# Interface edits in a minibinder against a plant LOV domain protein

The target was a putative LOV domain-containing protein from land plants (Embryophyta), possibly a single domain of it. Its site combined a hydrophobic patch, formed by helices and strands, with a polar rim.

Target sequence: MENSRIGAGGGGVAETRCKEIAESAVAGVVCSSLMLSLTHIQQSFVLADPKLPDIPIVHASKVFCEITGYSQEEVIGRNCRFLQGPDTDPEAVQKIRESIAGERACTVRILNYRKDKTSFWNHLHLSPVRSATGEVAFYVGVQLAMDVVDSAGDENVGMTPYMKQLGAVGAVKVAVRSLQGSGLRRSFKKNSEE

Starting binder, 79 residues: SEEFEKLRKELESILKQFGELGDFLKKFLEKKKKKDDDDDDDDDDDLEEDWWYFVQQFFRLDAKFIVWLRKVRKVAAQQ

Co-folded model of the target and the binder:
């Protein structure tokens, strides 16, 4: 039924997915609003799903793809460890593993590699995104490529790169939680985000 | 080819699951409208759980579709 309408081309994949969910116009608006809210976050981040085997990336921001040189299609379905390489410090990797096992946030400086094999220092903040039941629904990872940060400096902008990083974590949490407008969000009594 | 036939069946399964998720979302939105009208706050946790279920399934299915696209390209490149 839908097979012939999807076509072979790569363009319009997000619209195709929204169309398949959006048999009604209202459902289509909700799905598009979720994706739009995430695309407005101008920071490098990924969402990973801890309920899938090996905690794969299920969403990657445009900035993440620009910094790493990988396309979304190349990273979706893979665990972020593919960014590691020969000089990556095992202690940094271990800190990430421990934080995931303990369902806790961490900040770690870790050496990562772009698709073109150049390295960059990633000031990574990893944080659980918890559902209403307190279970971890996603992990959000926000990356600062330190090569870029060191050359830019902290000037009259009013926010440091590290404050923007934590703001991006909050923005992702809000985007995931609040796509239905104000009603359901305002009735939440739990103040369990971070 | 049998590879493409297997991939076509996988796509059909993915699209069916998107359809089911769309039905779930539609019922969720109807339930939310009803509770807003009745001014009953006791069931807000149930709506919140349903919303998180939808969000998690949406990203799961989206990732499956992206992986499926990658498989198709790989098979096509082997021609």
């Amino acid at each position: 039924m839908e097979n012939s309408r999807i076509g072979a081309g790569g363009g319009g994949v997000a619209e195709t997915r929204c169309k398949e969910i959006a048999e009604s116009a209202v459902a289509g608006v909700v799905c598009s609003s979720l994706m739009l809210s995430l695309t407005h976050i101008q920071q490098s981040f990924v969402l990973a799903d801890p309920k899938l085997p090996d905690i794969p990336i299920v969403h990657a921001s445009k900035v993440f793809c620009e910094i790493t040189g990988y396309s979304q299609e190349e990273v979706i379905g893979r665990n972020c460890r593919f960014l590691q390489g020969p000089d990556t410090d095992p202690e940094a990797v271990q800190k990430i593993r421990e934080s995931i096992a303990g369902e806790r946030a961490c900040t770690v400086r870790i050496l990562n590699y772009r698709k073109d094999k150049t390295s960059f220092w990633n000031h990574l903040h990893l944080s659980p995104v918890r559902s209403a039941t307190g279970e971890v629904a996603f992990y959000v990872g926000v990356q600062l490529a330190m090569d870029v940060v060191d050359s830019a400096g902290d000037e009259n902008v009013g926010m440091t790169p590290y404050m923007k990083q934590l703001g991006a974590v909050g923005a992702v949490k809000v985007a995931v939680r609040s796509l239905q407008g104000s009603g359901l969000r305002r009735s939440f009594k739990k103040n369990s985000e971070e | 080819s049998e590879e493409f036939e297997k991939l076509r069946k996988e796509l059909e399964s993915i699209l069916k699951q998107f359809g089911e998720l769309g039905d779930f979302l539609k019922k969720f939105l109807e339930k939310k409208k009803k509770k807003d009208d009745d001014d009953d706050d006791d069931d807000d946790d149930d709506l919140e759980e349903d919303w998180w279920y939808f969000v998690q399934q949406f990203f799961r299915l989206d990732a499956k579709f992206i992986v499926w696209l990658r498989k198709v390209r790989k098979v096509a490149a082997q021609q």

All structures and outcomes here were predicted computationally, and none was tested experimentally.

Initially, the binder's second helix placed Trp51, Trp52, Phe58 and Phe59 on the patch, which included target Val30, Leu34 and Phe138. Its first helix lay mainly along target residues 17 to 30.

## Trial 1. Lys32Phe + Phe65Lys

In the starting binder, Lys32 rested against target Leu184, and Phe65 against target Val13 and Arg17. Replacing both was predicted to weaken binding. The variant could not be placed reliably, so contacts offered no explanation, although a charge at position 65 may have suited the nonpolar valine poorly.

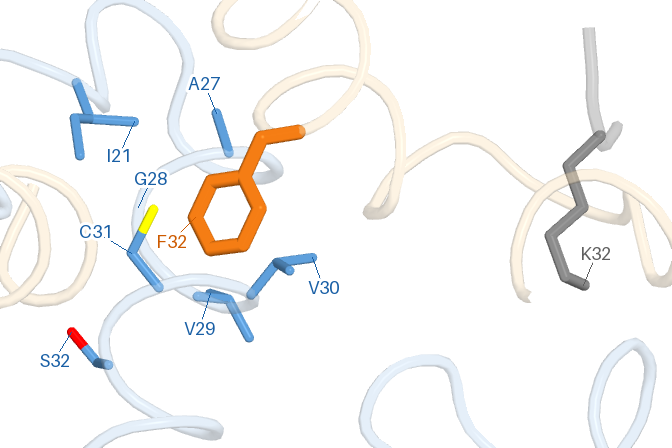
Lys32Phe overlaid on the earlier pose near target Ala27, Val30 and Cys31, with the old side chain gray, the new one orange and target residues blue. Here and below, any dashes link polar atoms that lie close in one sampled model; the text counts only contacts that most of the models share.

## Trial 2. Leu29Asn + Leu69Glu

These edits made two binder leucines polar: Leu29, which touched target Val26, and Leu69, which touched target Val13. The variant scored below the starting design, and its binding mode was uncertain. Lost hydrophobic contact could have contributed, as could repulsion between the new glutamate and target Glu73.

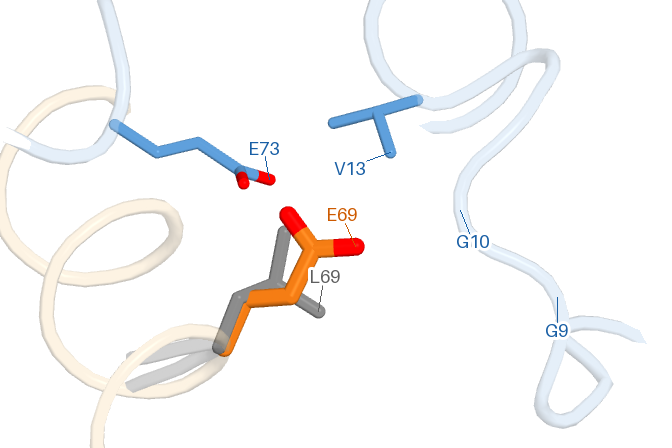
Leu69Glu overlaid on the earlier pose, with target Val13 and Glu73.

## Trial 3. Phe18Ser + Glu48Lys

Binder Phe18 lay against target Arg17 and Ile21, while binder Glu48 met target Ala132. Shrinking the first and reversing the charge of the second gave a predicted loss. No dependable pose emerged. Serine probably could not cover the surface that the ring had, but either edit could have been responsible.

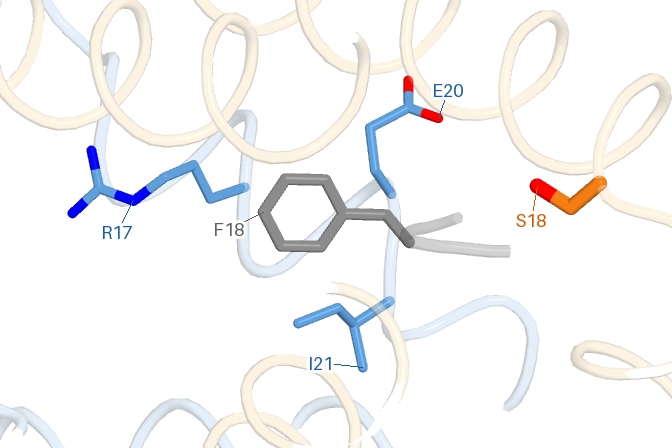
Phe18Ser overlaid on the earlier pose, with target Arg17, Glu20 and Ile21.

## Trial 4. Trp52Phe + Gln56Asn

Binder Trp52 sat among target residues including Val129, Phe138 and Val176, and binder Gln56, one helical turn away, touched target Ala137 and Phe138. Substituting smaller relatives was predicted to be deleterious. The complex was poorly defined, and both side chains may have been too short to fill the same space.

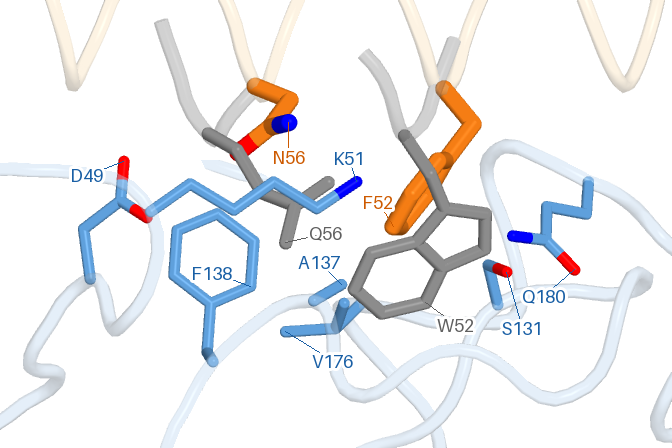
Trp52Phe + Gln56Asn, with target Ala137, Phe138 and Val176.

## Trial 5. Gly22Ala + Leu69Lys

Gly22, in the binder's first helix, only grazed target Ile21, and Leu69, in the second, contacted target Val13. The edits were predicted to strengthen binding, and the variant became the running best.

Binder Lys69 formed a salt bridge with target Glu73, while Ala22 brushed target Ala27. Elsewhere, binder Lys32 traded target Leu184 for Leu179, and binder Trp51 traded target Gln180 for Arg177. Charge pairing was a plausible cause, consistent with the loss when position 69 was glutamate, though alanine may also have steadied the helix.

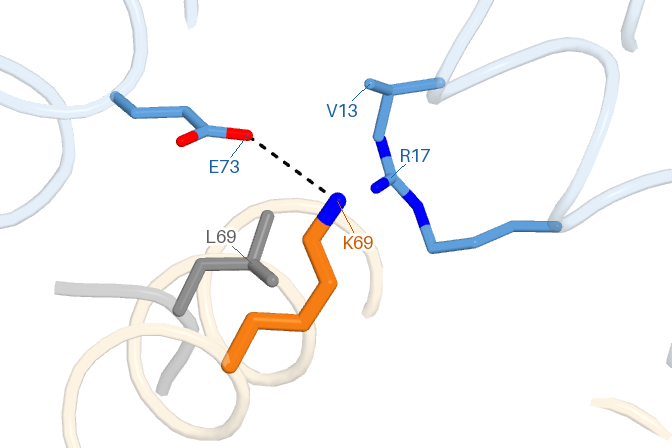
Leu69Lys, with target Val13, Arg17 and Glu73.

## Trial 6. Asp23Lys + Lys26Ala

Neither Asp23 nor Lys26, both in the binder's first helix, touched the target consistently. Their replacement was predicted to be neutral and was not kept. Lys23 just reached target Glu23, and Ala26 remained free, suggesting that both positions were peripheral. Changes elsewhere, including a salt bridge from binder Arg60 to target Asp49, brought no net benefit.

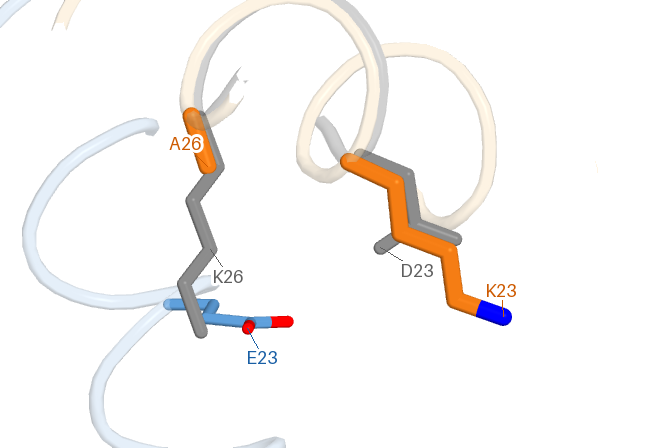
Binder edits Asp23Lys + Lys26Ala, with target Glu23.

## Trial 7. Trp52Tyr + Gln56Ala

Binder Trp52 and Gln56 shared target Ala137 and Phe138, with the tryptophan extending to target Val176 and Arg177. Tyrosine and alanine produced a large predicted loss, with no reliable placement. As in trial 4, reduced bulk probably left this surface poorly covered, although neither trial separated the two positions.

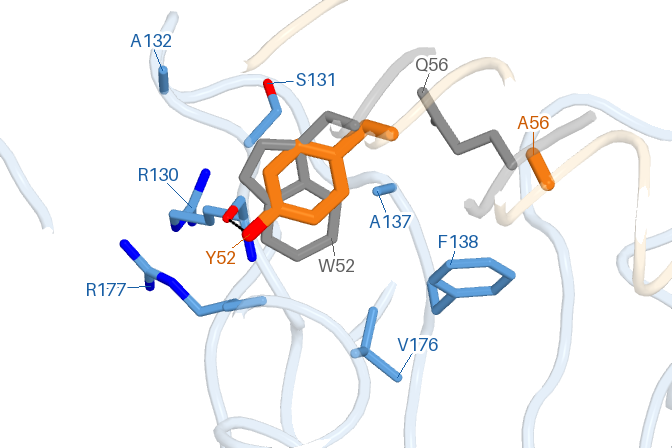
Trp52Tyr + Gln56Ala, with target Ala137, Phe138, Val176 and Arg177.

## Trial 8. Leu15Val + Lys69Phe

In the running best, Leu15 had no lasting target contact, whereas Lys69 paired with target Glu73. This variant scored far below it and lacked a well-defined pose. Phenylalanine could not supply the salt bridge, again suggesting a preference for positive charge there, but valine, a poor helix former, may have added to the cost.

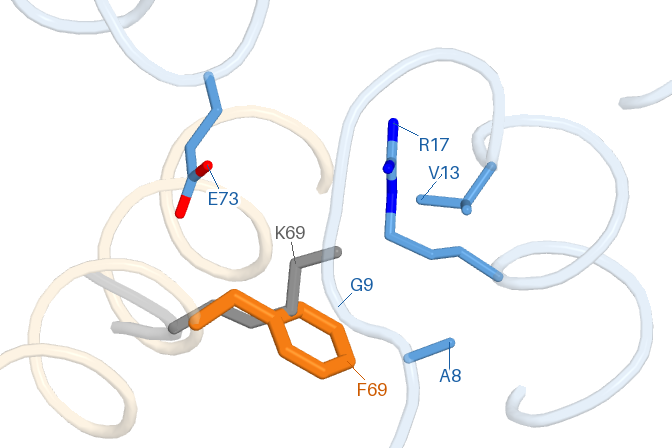
Lys69Phe, with target Val13, Arg17 and Glu73.

## Trial 9. Lys32Arg + Arg60Lys

Binder Lys32 leaned on target Leu179 and Phe188, and binder Arg60 on target Leu52. Exchanging these basic residues was predicted to weaken binding.

Lys60 retained the leucine contact, but Arg32 came close to target Arg185. Among other adjustments, binder Leu29 lost target Phe188. Repulsion between the arginines may have contributed. Phenylalanine at position 32 had also accompanied a loss, so lysine perhaps simply fitted better than either.

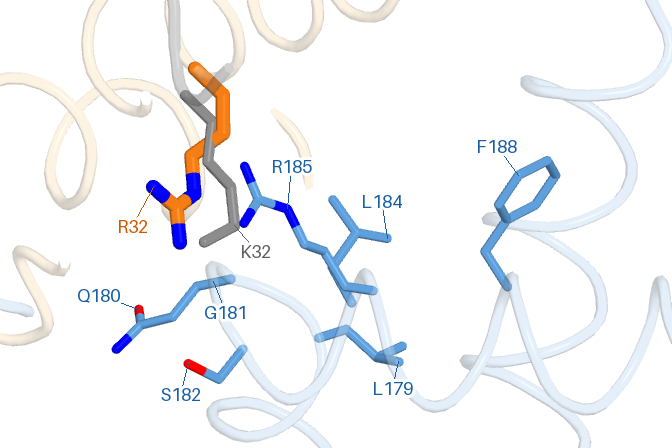
Lys32Arg, with target Leu179, Arg185 and Phe188.

## Trial 10. Gln56Ile + Ile66Leu

On the binder's second helix, Gln56 contacted target Ala137 and Phe138, and Ile66 contacted target Glu73 and Ile76. The result was a large predicted gain, and both edits were carried forward.

Ile56 kept the same partners, while Leu66 rested on target Ile76. Binder Arg60 gained a salt bridge to target Asp49, and binder Trp51 lost target Arg177. Isoleucine probably matched its nonpolar neighbours better than glutamine, asparagine or the small alanine, although Leu66 could have shared the credit. The salt bridge seemed an insufficient explanation, having also appeared in the neutral trial 6.

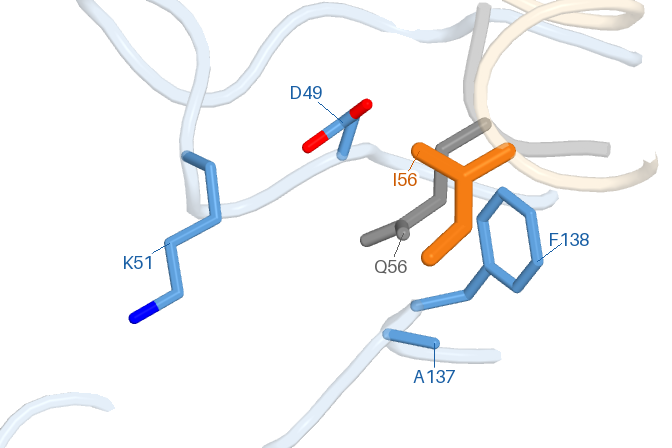
Gln56Ile, with target Asp49, Lys51, Ala137 and Phe138.

## Trial 11. Glu48Asp + Phe54Ala

Binder Glu48 hydrogen-bonded to target Gln180, and binder Phe54 lay on target Cys31. Shortening both was predicted to be strongly deleterious. The binder shifted, with Asp48 still touching target Gln180 and bonding to the backbone of target Gly181, while Ala54 made no persistent contact. Removing the ring plausibly cost hydrophobic packing, but both substitutions tried at position 48 accompanied losses, so glutamate may have mattered too.

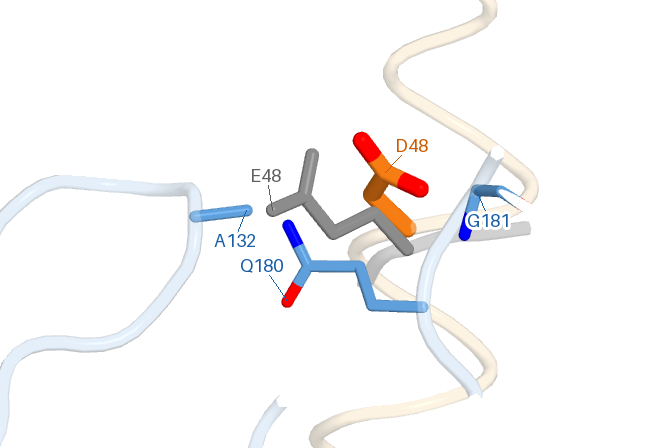
Glu48Asp, with target Ala132, Gln180 and Gly181.

## Trial 12. Leu11Val + Leu25Tyr

Binder Leu11 had no regular target partner, and binder Leu25 touched target Ala27 and Val30. The variant scored about level with the running best and was set aside. In an altered pose, Val11 stayed out of the interface and Tyr25 hydrogen-bonded to the backbone of target Gln180, perhaps offsetting the lost leucine packing.

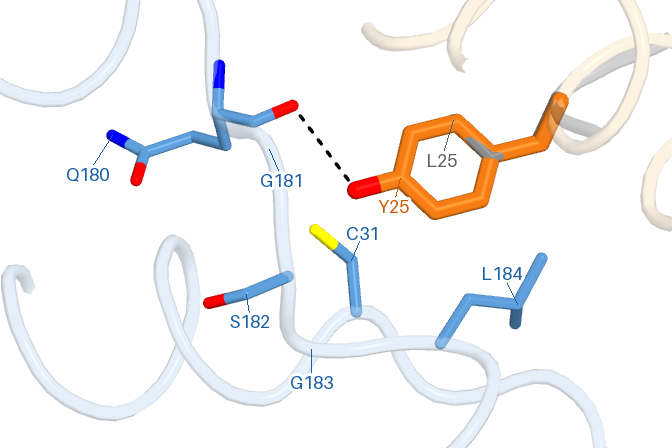
Leu25Tyr, with the old binder overlaid on the new pose, near target Cys31, Gln180 and Gly181.

## Trial 13. Leu15Met + Lys33Thr

Binder Leu15 made only glancing contact with target Arg17, and binder Lys33 had no consistent partner. Editing them was predicted to leave binding essentially unchanged, so the running best stood. Met15 skimmed target Ile21 and Thr33 remained unengaged, suggesting that neither position contributed much directly.

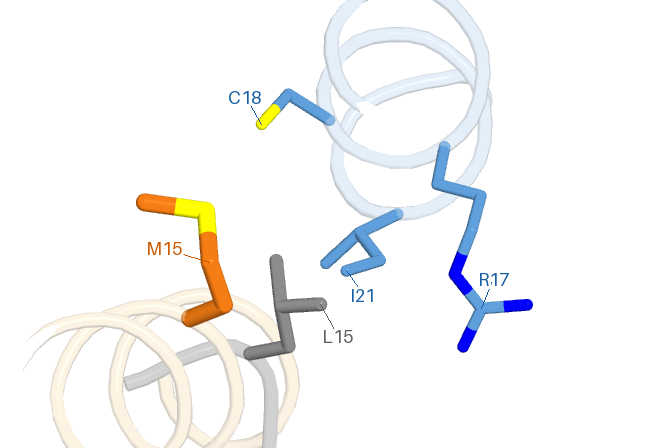
Leu15Met, with target Arg17, Cys18 and Ile21.

## Trial 14. Phe28Asp + Phe58Asn

Binder Phe28 lightly touched target Leu179, while binder Phe58 nestled against target Cys31, Leu34 and Met35. Making both polar was predicted to weaken binding greatly, and no trustworthy pose remained. Asparagine was probably ill suited to that hydrophobic surface, and aspartate may have disturbed the binder's own packing.

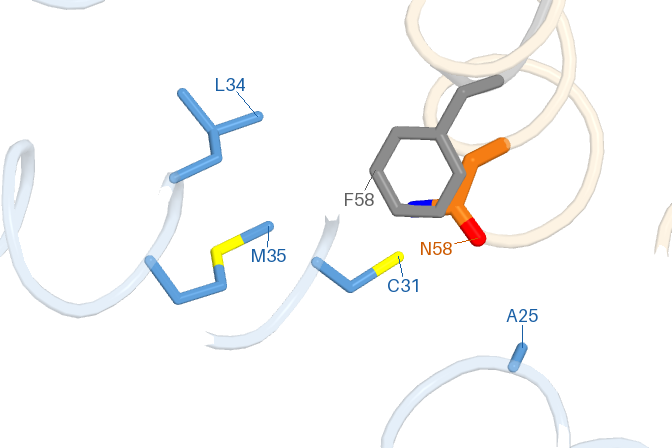
Phe58Asn, with target Cys31, Leu34 and Met35.

## Trial 15. Asp44Glu + Asp62Arg

Of these two second-helix binder aspartates, Asp44 had no stable target contact and Asp62 scarcely reached target Met35. The edits were predicted to be beneficial and were retained. Arg62 lay against target Met35 and hydrogen-bonded to target Gln72, whereas Glu44 found no steady partner. Arginine's long chain and polar tip offered the likelier explanation, though it was not tested alone.

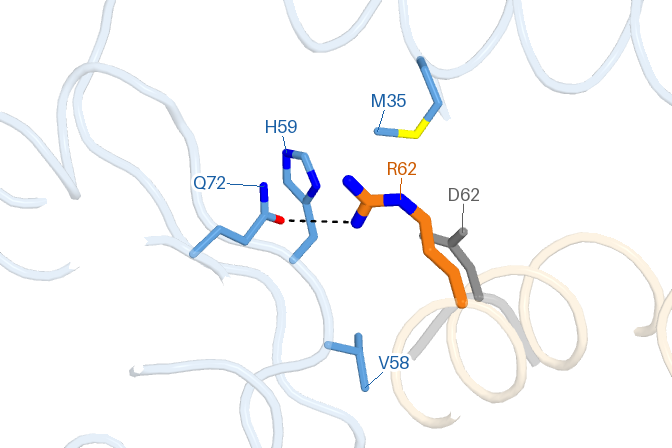
Asp62Arg, with target Met35, Val58, His59 and Gln72.

## The best design and the target's preferences

The overall best came from trial 15 and scored far above the start. It carried Gly22Ala + Asp44Glu + Gln56Ile + Asp62Arg + Ile66Leu + Leu69Lys, and its interface was modelled with confidence.

Final sequence: SEEFEKLRKELESILKQFGELADFLKKFLEKKKKKDDDDDDDDEDDLEEDWWYFVIQFFRLRAKFLVWKRKVRKVAAQQ

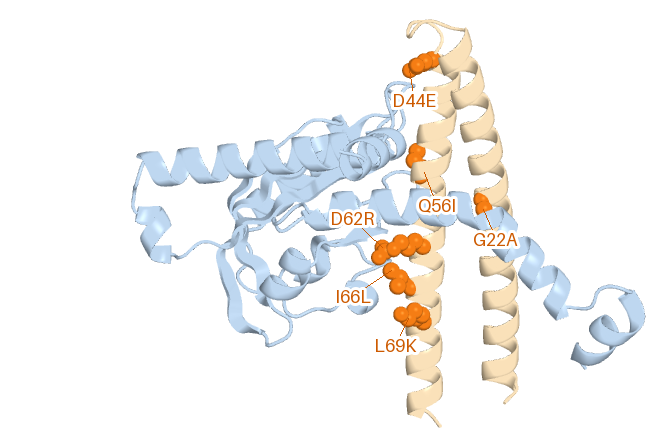
The final complex, with the target pale blue, the binder pale orange and side chains that differ from the start as orange spheres.

The predictions favored a hydrophobic face on the binder's second helix. Binder Trp51 covered target Val30 and Leu179, and Trp52 fitted among target Val129, Phe138 and Val176. Binder Phe54 and Phe58 lay along the target helix around Cys31, while Phe59 reached target Leu38, Val58 and Phe138. Aliphatic binder residues completed this face: Val55 and Ile56 at target Phe138, and Leu66 and Val67 at target Ile76.

At the rim, the predictions favored long, basic binder side chains: Arg60 for target Asp49, Arg62 for target Met35 and Gln72, Lys69 and Arg73 for target Glu73, and Arg70 for the nearby target backbone. They also supported keeping binder Lys32 and Glu48 beside the target loop containing Gln180.

Because edits came in pairs, preferences at single positions remained inferences. With that caveat, the predictions favored binders that avoided shrinking positions 52 and 56 together, replacing interface aromatics with small or polar residues, or placing like charges beside target Glu73 or Arg185.